Substitutions in a nanobody modelled against a Chloroflexota DUF2203 family protein

The starting design is a 123-residue nanobody (VHH) that sits with CDR2 and CDR3 against the helices of a DUF2203 family protein from Chloroflexota, with CDR3 also reaching a neighbouring strand and loop. All structures and binding effects described here are computed predictions, not experimental results.

Target sequence, possibly a single domain: MTRYFTLEEAQELVNWLEEIFNGLSKLLKRLDELNDNIEQLENPVISNGLDDVVTQRIESMEQELSQTLTKINEQIQTVHQRGILVKSIQNGLVDFPYIFEDREVYLCWHSGEQEIKYWHEIDTGFPGRKPL

Starting nanobody: QVQLQESGGGLVQAGGSLRLSCAASGQTRSLKVMGWFRQAPGKEREFVALINLSGSFRYYADSVQGRFTISRDNAETTVYLQMNSLKPEDTAVYYCAAGTKFGGIFPDDYDYWGQGTQVTVSS

Computed backbone of the complex, before any changes:
């Protein structure tokens, strides 16, 4: 069941969304770093083969990689639980269900925007957004 | 520029198995991750599984854990999805995806996409 926002309700969540997406950006960077480290340790030219110490390091980083993926999913679920639609993690793009002139549209927010200033039709997305 | 080509979809009875393949071609040296997503009619594309470049790290959606296995053949830059114990709810178009960053489980974490292959699981 879709929750609809007033503009005021959505504006009150902007700072929280910015905190969420700043955290997600750090988690995404950590994923990439962990994977690079795992791939480097598994390269026999660099690591001179695998021993018990190297194997345990790889297993530890794989555990962290899994935990980080789970944390990203949990953070996105907290946004979804409020009825906000995440459209892009990497670009920090969300839509708020909104009623305009008796029809459903989306209020549109992009990470870095200090307030919600745009809306778009359900089927046009970010490229079709219009000022309020 | 990377091209992805899926194959191996089809019709199968519940409890059966299928193996999907995804061949990558072009500038594949920049890829860090490949994965599978699926889309059932009227639903958004959802994550199924991912695998890193070496094949050492694999990660699965909860709904397929223990039933699906992702693997790869690095010599041919091909990724496989072995799907066992198939259920009617696994019916979807399955998409291969690849990324130049090891990003995550959302579609916009992936830079390249195949055209999809249909999997239909009948009861």
């Amino acid at each position: 069941m879709t929750r609809y926002f007033t503009l005021e309700e959505a504006q009150e969540l902007v700072n929280w969304l910015e905190e969420i997406f700043n955290g997600l950006s750090k988690l995404l960077k950590r994923l990439d770093e962990l994977n690079d480290n795992i791939e480097q340790l598994e390269n026999p030219v660099i690591s001179n083969g695998l021993d018990d110490v190297v194997t345990q390091r790889i297993e530890s980083m794989e555990q962290e990689l899994s935990q980080t993926l789970t944390k990203i999913n949990e953070q996105i679920q907290t946004v979804h639980q409020r009825g906000i639609l995440v459209k892009s993690i990497q670009n920090g793009l969300v839509d708020f269900p909104y009623i305009f002139e008796d029809r459903e549209v989306y209020l549109c927010w992009h990470s870095g925007e200090q307030e919600i200033k745009y809306w778009h039709e359900i089927d046009t997305g970010f490229p079709g957004r219009k000022p309020l | 520029q990377v091209q992805l080509q899926e194959s191996g979809g089809g019709l199968v009875q519940a409890g059966g198995s299928l193996r999907l393949s995804c061949a990558a071609s072009g500038q594949t040296r920049s890829l860090k991750v490949m994965g599978w997503f699926r889309q059932a009619p009227g639903k958004e594309r959802e994550f199924v599984a991912l695998i890193n470049l070496s094949g050492s790290f694999r990660y699965y959606a909860d709904s397929v854990q223990g039933r699906f296995t992702i693997s790869r053949d690095n010599a041919e830059t091909t990724v496989y999805l072995q799907m066992n114990s198939l259920k009617p709810e696994d019916t979807a178009v399955y998409y291969c995806a690849a990324g130049t960053k090891f990003g995550g489980i959302f579609p916009d974490d992936y830079d390249y996409w195949g055209q999809g292959t249909q999997v239909t699981v009948s009861s």

Numbering is sequential along each chain, without an antibody scheme. In CDR1, K32 forms salt bridges with target D32 and D36. In CDR2, residues 52–54 and S56 hydrogen-bond to the target's N35, E39 and E42 between them, while F57 and Y59 cover a target helix from E62 to T70. In CDR3, F102 lies against target L31, N35 and L65, I105 against target N73, and F106 against target I76 and I89. Nanobody D108 and D109 hydrogen-bond to the target's 88–90 segment.

Every substitution is in the nanobody. Each mutant is built on and compared with the reference, the best design up to that point, which is initially the starting design.

(1) The mutant K101→F, F106→L ranks higher. K101 only grazes target D32, whereas F101 rests on target L28, D32 and Q90, plausibly giving the exposed leucine a nonpolar partner. L106 keeps the contacts with target I76 and I89 and adds V86, so a smaller aliphatic side chain seems to fit this hydrophobic patch. The credit cannot be divided, and both substitutions enter the reference.

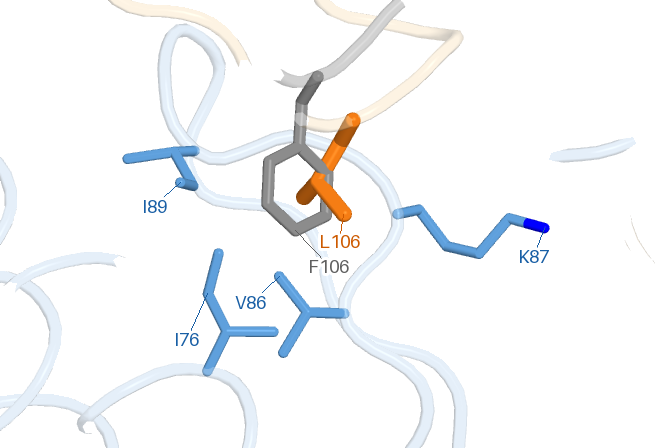
F106→L beside target I76, V86 and I89, with the old side chain in gray, the new one in orange and target residues in blue. Here and below, any dashes link polar atoms that lie close in one sampled model; the text counts only contacts that most of the models share.

(2) G103→E with L106→M ranks lower, and the reference stands. M106 meets the same target residues as leucine: I76, V86 and I89. E103, like glycine, makes only glancing contact with target L28, L31 and L69. A carboxylate among these leucines may pay for shedding water without finding a partner, although methionine's flexibility could also be a cost.

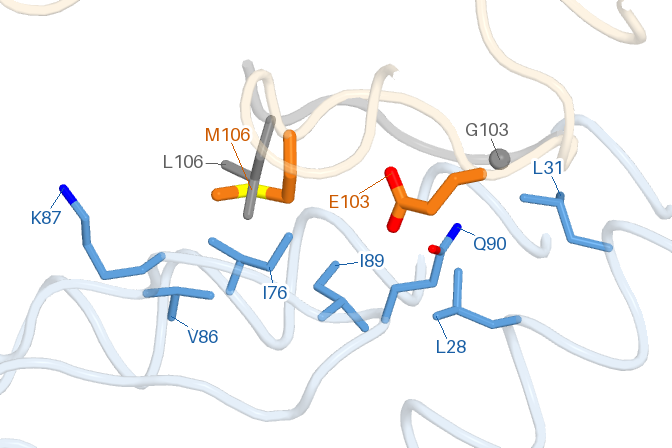
L106→M and G103→E with target L28, L31, I76, V86 and I89.

(3) Combining G55→N and F102→L gives a higher rank. G55 has no lasting contact, but N55 hydrogen-bonds to target N35 and lies against I38. L102 touches target N35 alone, giving up phenylalanine's contacts with L31 and L65 and its backbone hydrogen bond to D32. Nanobody K32 loses its salt bridges, while F101 and I105 both reach target I89. The new amide contact and a resettled CDR3 may outweigh the losses. This mutant becomes the reference.

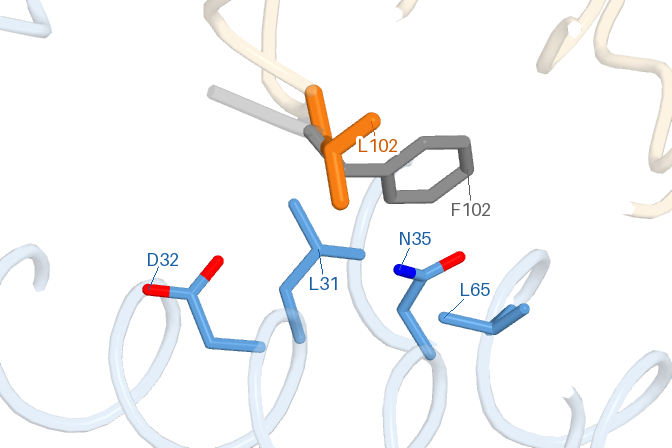
F102→L with target L31, D32, N35 and L65.

(4) N55→R together with Y59→M ranks below the reference and is set aside. R55 trades the hydrogen bond to target N35 for salt bridges with E42 and E62. M59 touches target L69 and N73 but loses tyrosine's contact with S66 and its hydrogen bonds to T70. Exposed salt bridges often contribute little, and these apparently fail to offset what is lost.

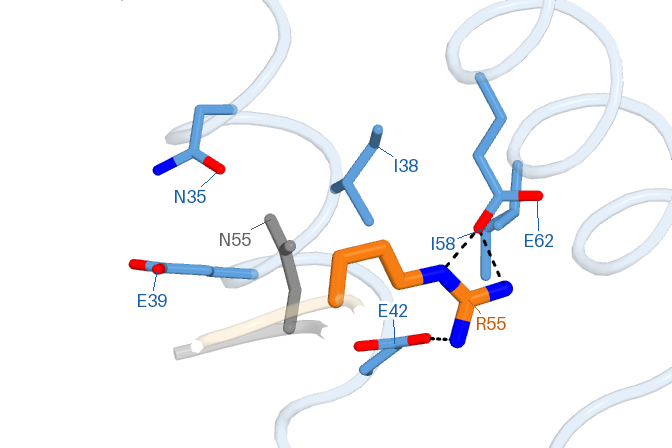
N55→R with target N35, I38, E42 and E62.

(5) For S54→F with D108→H, the rank is lower, so neither is kept. S54 hydrogen-bonds to target E39, which a phenyl ring cannot do, and F54 merely brushes E39 and E42. H108 stays against target K87 but lacks the salt bridge that D108 makes in the current reference. Either lost polar interaction could account for the drop.

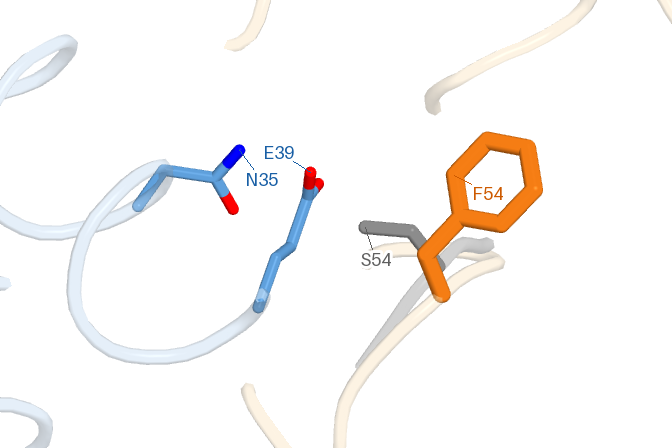
S54→F with target N35 and E39.

(6) The mutant N55→D, F57→Y ranks far lower and is discarded. It cannot be placed reliably on the target, so its contacts are unknown. In the reference, N55 binds target N35 close to the acidic E39 and E42, where an aspartate could be repelled. F57 covers target E62, L65, S66 and L69, where an added hydroxyl might also be awkward.

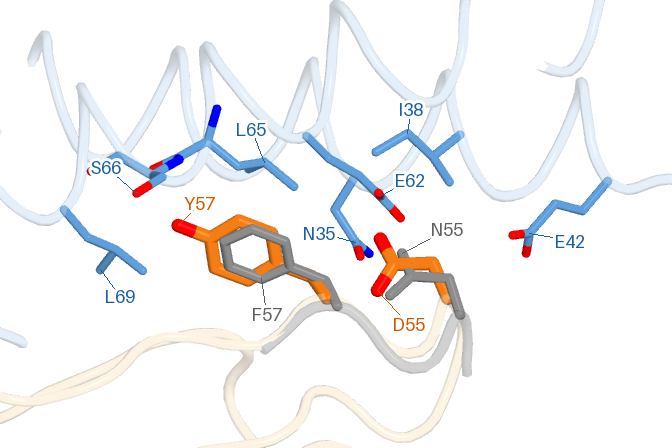
F57→Y and N55→D, overlaid on the earlier design's pose, with target N35, I38, E42, L65 and L69.

(7) L102→I plus G103→W also ranks far below the reference, which is retained. I102 adds target D32 to the N35 contact, and W103 presses against target L31, N35, L65 and L69, far more surface than glycine reaches. However, I105 and D109 lose their packing against target I89. The bulky indole, or the branching at 102, may push the rest of CDR3 out of position.

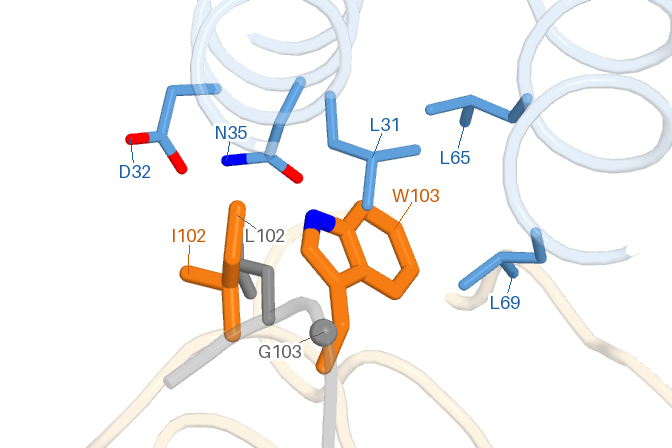
G103→W and L102→I with target L31, D32, N35, L65 and L69.

(8) With N55→D and D109→Y, the rank falls far, and the reference is unchanged. No dependable binding geometry emerges. The aspartate again replaces the amide that binds target N35. Tyrosine removes a compact carboxylate that hydrogen-bonds to target S88 and the backbone of I89 and Q90, an arrangement that a large ring is unlikely to reproduce.

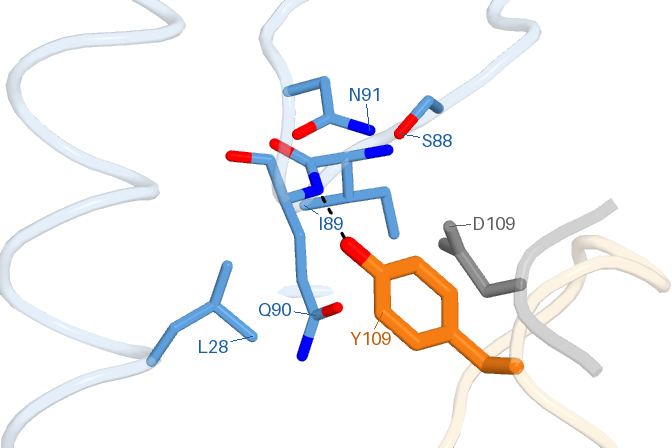
D109→Y with target S88, I89 and Q90.

(9) V33→A paired with N55→R ranks far lower and is dropped. Position 33 makes no persistent target contact with either side chain, so any effect is probably indirect, perhaps through support of the binding loops. R55 only skims target E42, without the salt bridges of mutant 4 or asparagine's contacts with N35 and I38. Nanobody Y59 also loses its contact with target S66.

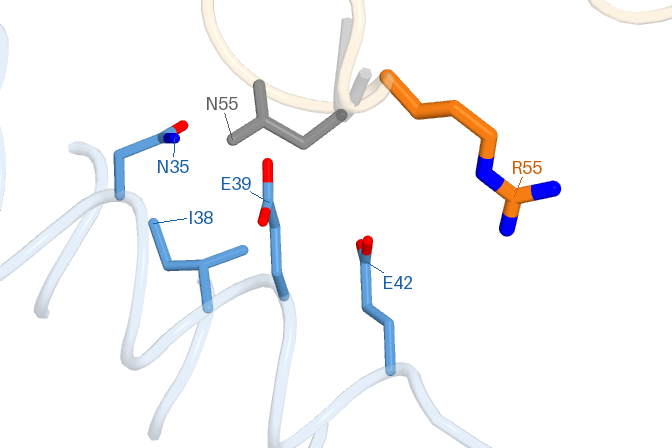
N55→R with target N35, I38, E39 and E42.

(10) A far lower rank follows from N55→D with L106→M, and neither is adopted. The complex is too uncertain to show whether methionine replaces leucine against target V86, S88 and I89. M106 was compatible with a defined pose in mutant 2, whereas N55→D has now accompanied the same failure with different partners. This implicates negative charge at 55, beside the target's acidic helix.

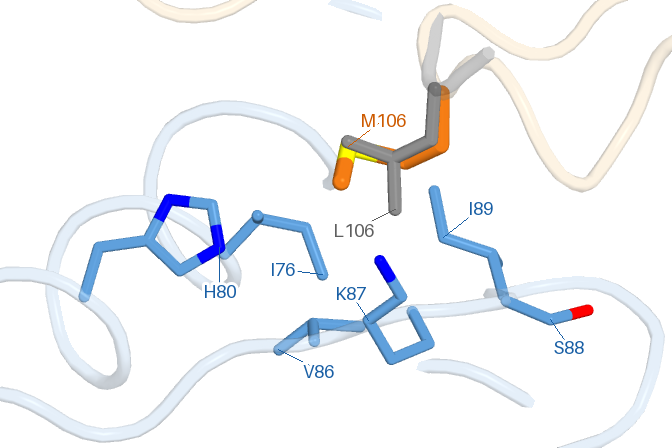
L106→M, superposed on the earlier design's pose, with target I76, V86, S88 and I89.

(11) The mutant F101→L, L106→F ranks far lower, leaving the reference in place. L101 keeps target Q90 but no longer reaches L28 or I89. F106 leans toward target I76 and H80, holding I89 but leaving V86 and S88. Nanobody I105 and D109 also lose packing against target I89. The ring seems better placed at 101 than at 106, consistent with mutant 1.

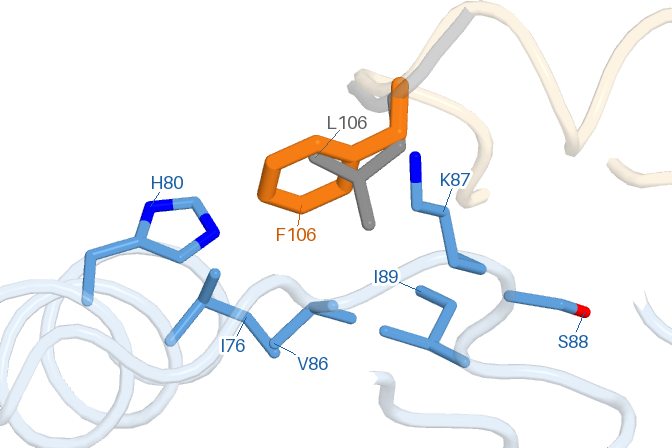
L106→F with target I76, H80, V86, S88 and I89.

(12) F57→I with L106→Y ranks far lower and is not carried forward. I57 retains target E62 and L65 but loses S66 and L69. Y106 spreads across target I76, H80, V86, K87 and I89 and hydrogen-bonds to H80, while nanobody framework residue E44 pairs with target K87. Y59 shifts its hydrogen bonding from target T70 to N73. These changes suggest a displaced nanobody, but the contacts alone do not explain so large a drop.

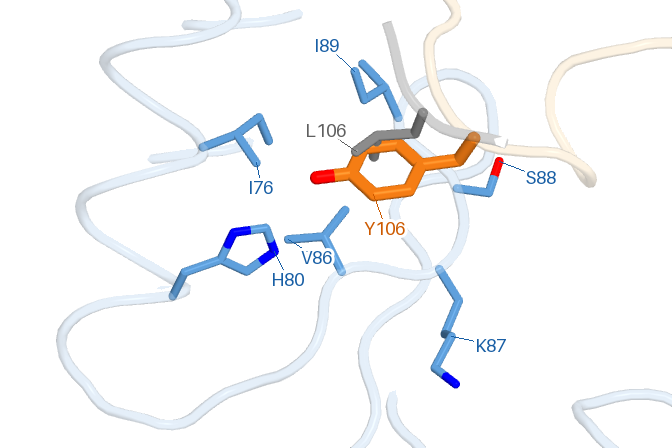
L106→Y with target I76, H80, V86, K87 and I89.

(13) Introducing F57→L and Y59→Q puts the mutant far below the reference, which stays. L57 covers only target E62 and L65. Q59 hardly reaches target L69 and N73 and loses the hydrogen bonds to T70. With both rings gone, target L69 has no firm contact from either position, and nanobody N55 also slips off target I38. CDR2 probably loses too much nonpolar surface.

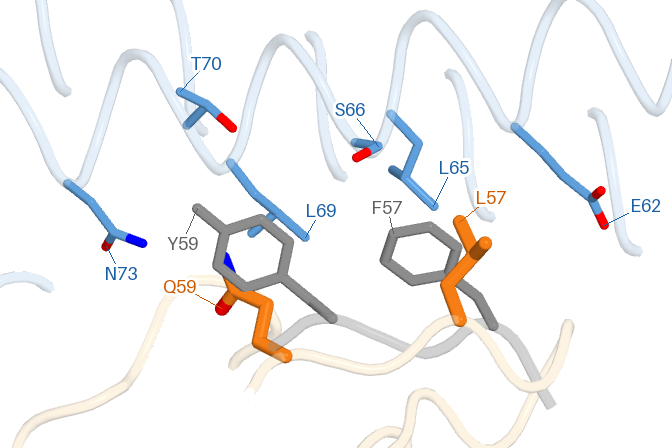
F57→L and Y59→Q with target E62, L65, S66, L69 and T70.

(14) S54→N with Y59→M ranks lower and is likewise left behind. N54 touches target E39 without serine's hydrogen bond. M59 holds target L69 but gives up S66 and T70, and nanobody F57 loses target E62. As in mutant 4, methionine appears to be an incomplete replacement for tyrosine, though its effect is not isolated.

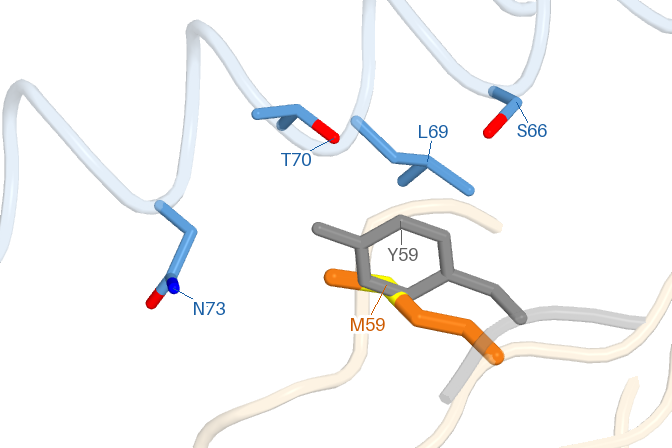
Y59→M with target S66, L69 and T70.

(15) The pair F101→S, G103→M ranks far lower, so the reference holds. Serine is too short to cover target L28 and I89 and scarcely meets Q90. M103 gains target L31 and L65, but I105 loses target I89 and D109 its hydrogen bond to target S88. As in mutant 7, new contacts at 103 coincide with a looser hold on the target's loop.

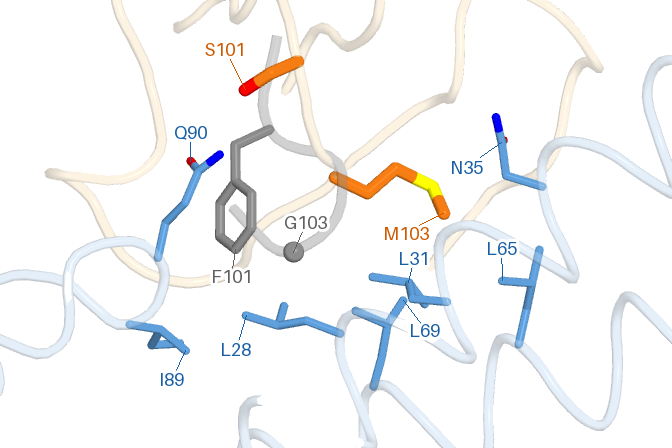
F101→S and G103→M with target L28, L31, L65, I89 and Q90.

(16) For F57→V with D109→Q, the rank is far lower, and the mutant is rejected. Its position on the target is unresolved. Valine removes the ring that spans target E62, L65, S66 and L69. Glutamine is longer than aspartate and uncharged, so it may miss the hydrogen bonds to the target's 88–90 segment. This mutant alone cannot separate the two effects.

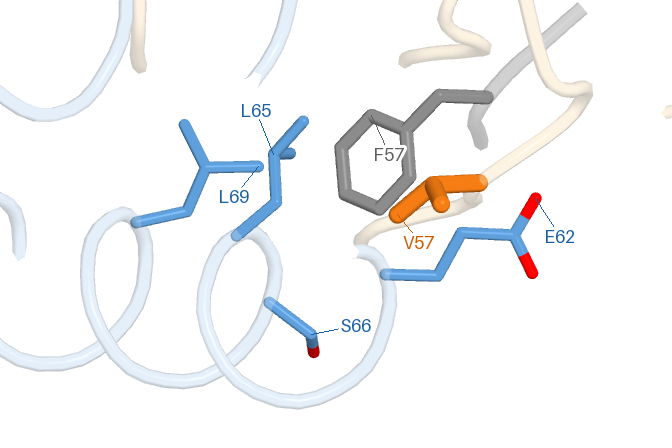
F57→V with target E62, L65, S66 and L69.

(17) F57→V with D108→N ranks higher and becomes the reference. V57 keeps target E62 and L65, and N108 replaces the salt bridge to target K87 with a hydrogen bond to its backbone. Y59 trades its hydrogen bonds to target T70 for packing against it and loses S66. Nanobody S54 gains a hydrogen bond to target N35, and L102 reaches target L31. A slight reseating may explain the gain, though neither substitution is isolated. Since valine is tolerated here, D109→Q is the likelier cause of the drop in mutant 16.

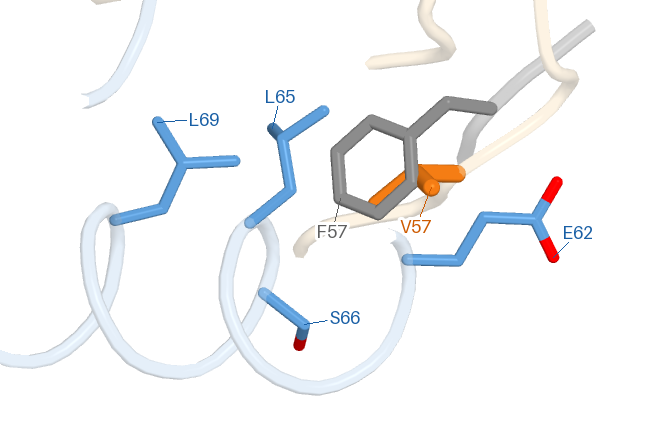
F57→V beside target E62, L65, S66 and L69.

(18) The mutant Y59→R, F101→R ranks lower and is not kept. R59 preserves contact with target L69 and T70 and adds hydrogen bonds to T70 and the S66 backbone. R101 touches only target Q90, losing L28 and I89, while I105, L106 and D109 all lose packing against target I89. Uncovering this hydrophobic residue probably costs more than the new hydrogen bonds return.

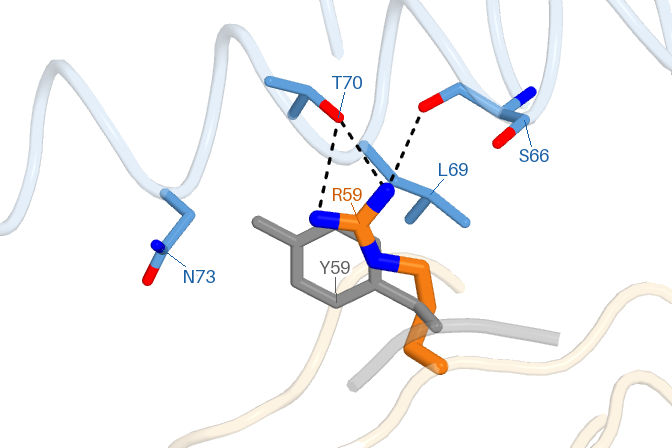
Y59→R with target S66, L69 and T70.

The best design overall is mutant 17, which carries G55→N, F57→V, K101→F, F102→L, F106→L and D108→N. It ranks far higher than the starting design, and its interface is predicted with confidence.

Final nanobody: QVQLQESGGGLVQAGGSLRLSCAASGQTRSLKVMGWFRQAPGKEREFVALINLSNSVRYYADSVQGRFTISRDNAETTVYLQMNSLKPEDTAVYYCAAGTFLGGILPNDYDYWGQGTQVTVSS

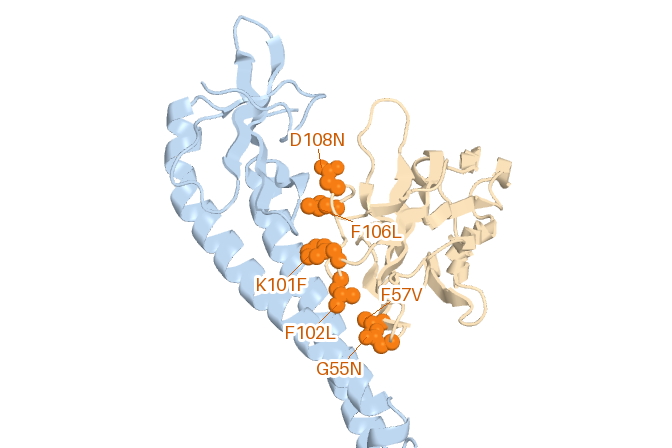
The final complex, with the target in pale blue, the nanobody in pale orange and side chains that differ from the start as orange spheres.

The predictions favor a binder that surrounds target I89 and hydrogen-bonds to the segment around it. In CDR3, this means phenylalanine at 101 over target L28, I89 and Q90, isoleucine at 105 against N73 and I89, and leucine at 106 against V86, S88 and I89. Aspartate at 109 engages target S88 and the loop backbone, while 108 can be a neutral amide directed at the K87 backbone. Leucine at 102 suffices against target L31 and N35, with glycine beside it at 103.

In CDR2, the predictions favor small, neutral polar residues (N52, S54 and N55) hydrogen-bonding to target N35. They also favor a nonpolar side chain at 57 against target L65, where valine can suffice, and tyrosine at 59 over target L69 and T70.

Because the substitutions come in pairs, the cautions are inferences. The clearest is to avoid aspartate at 55, where arginine also appears only in lower-ranked mutants. The predictions likewise disfavor losing the ring at 101, adding a bulky or charged side chain at 103, placing an aromatic residue at 106, and replacing D109. Extra contacts elsewhere repeatedly fail to raise the rank when the hold on target I89 is loosened.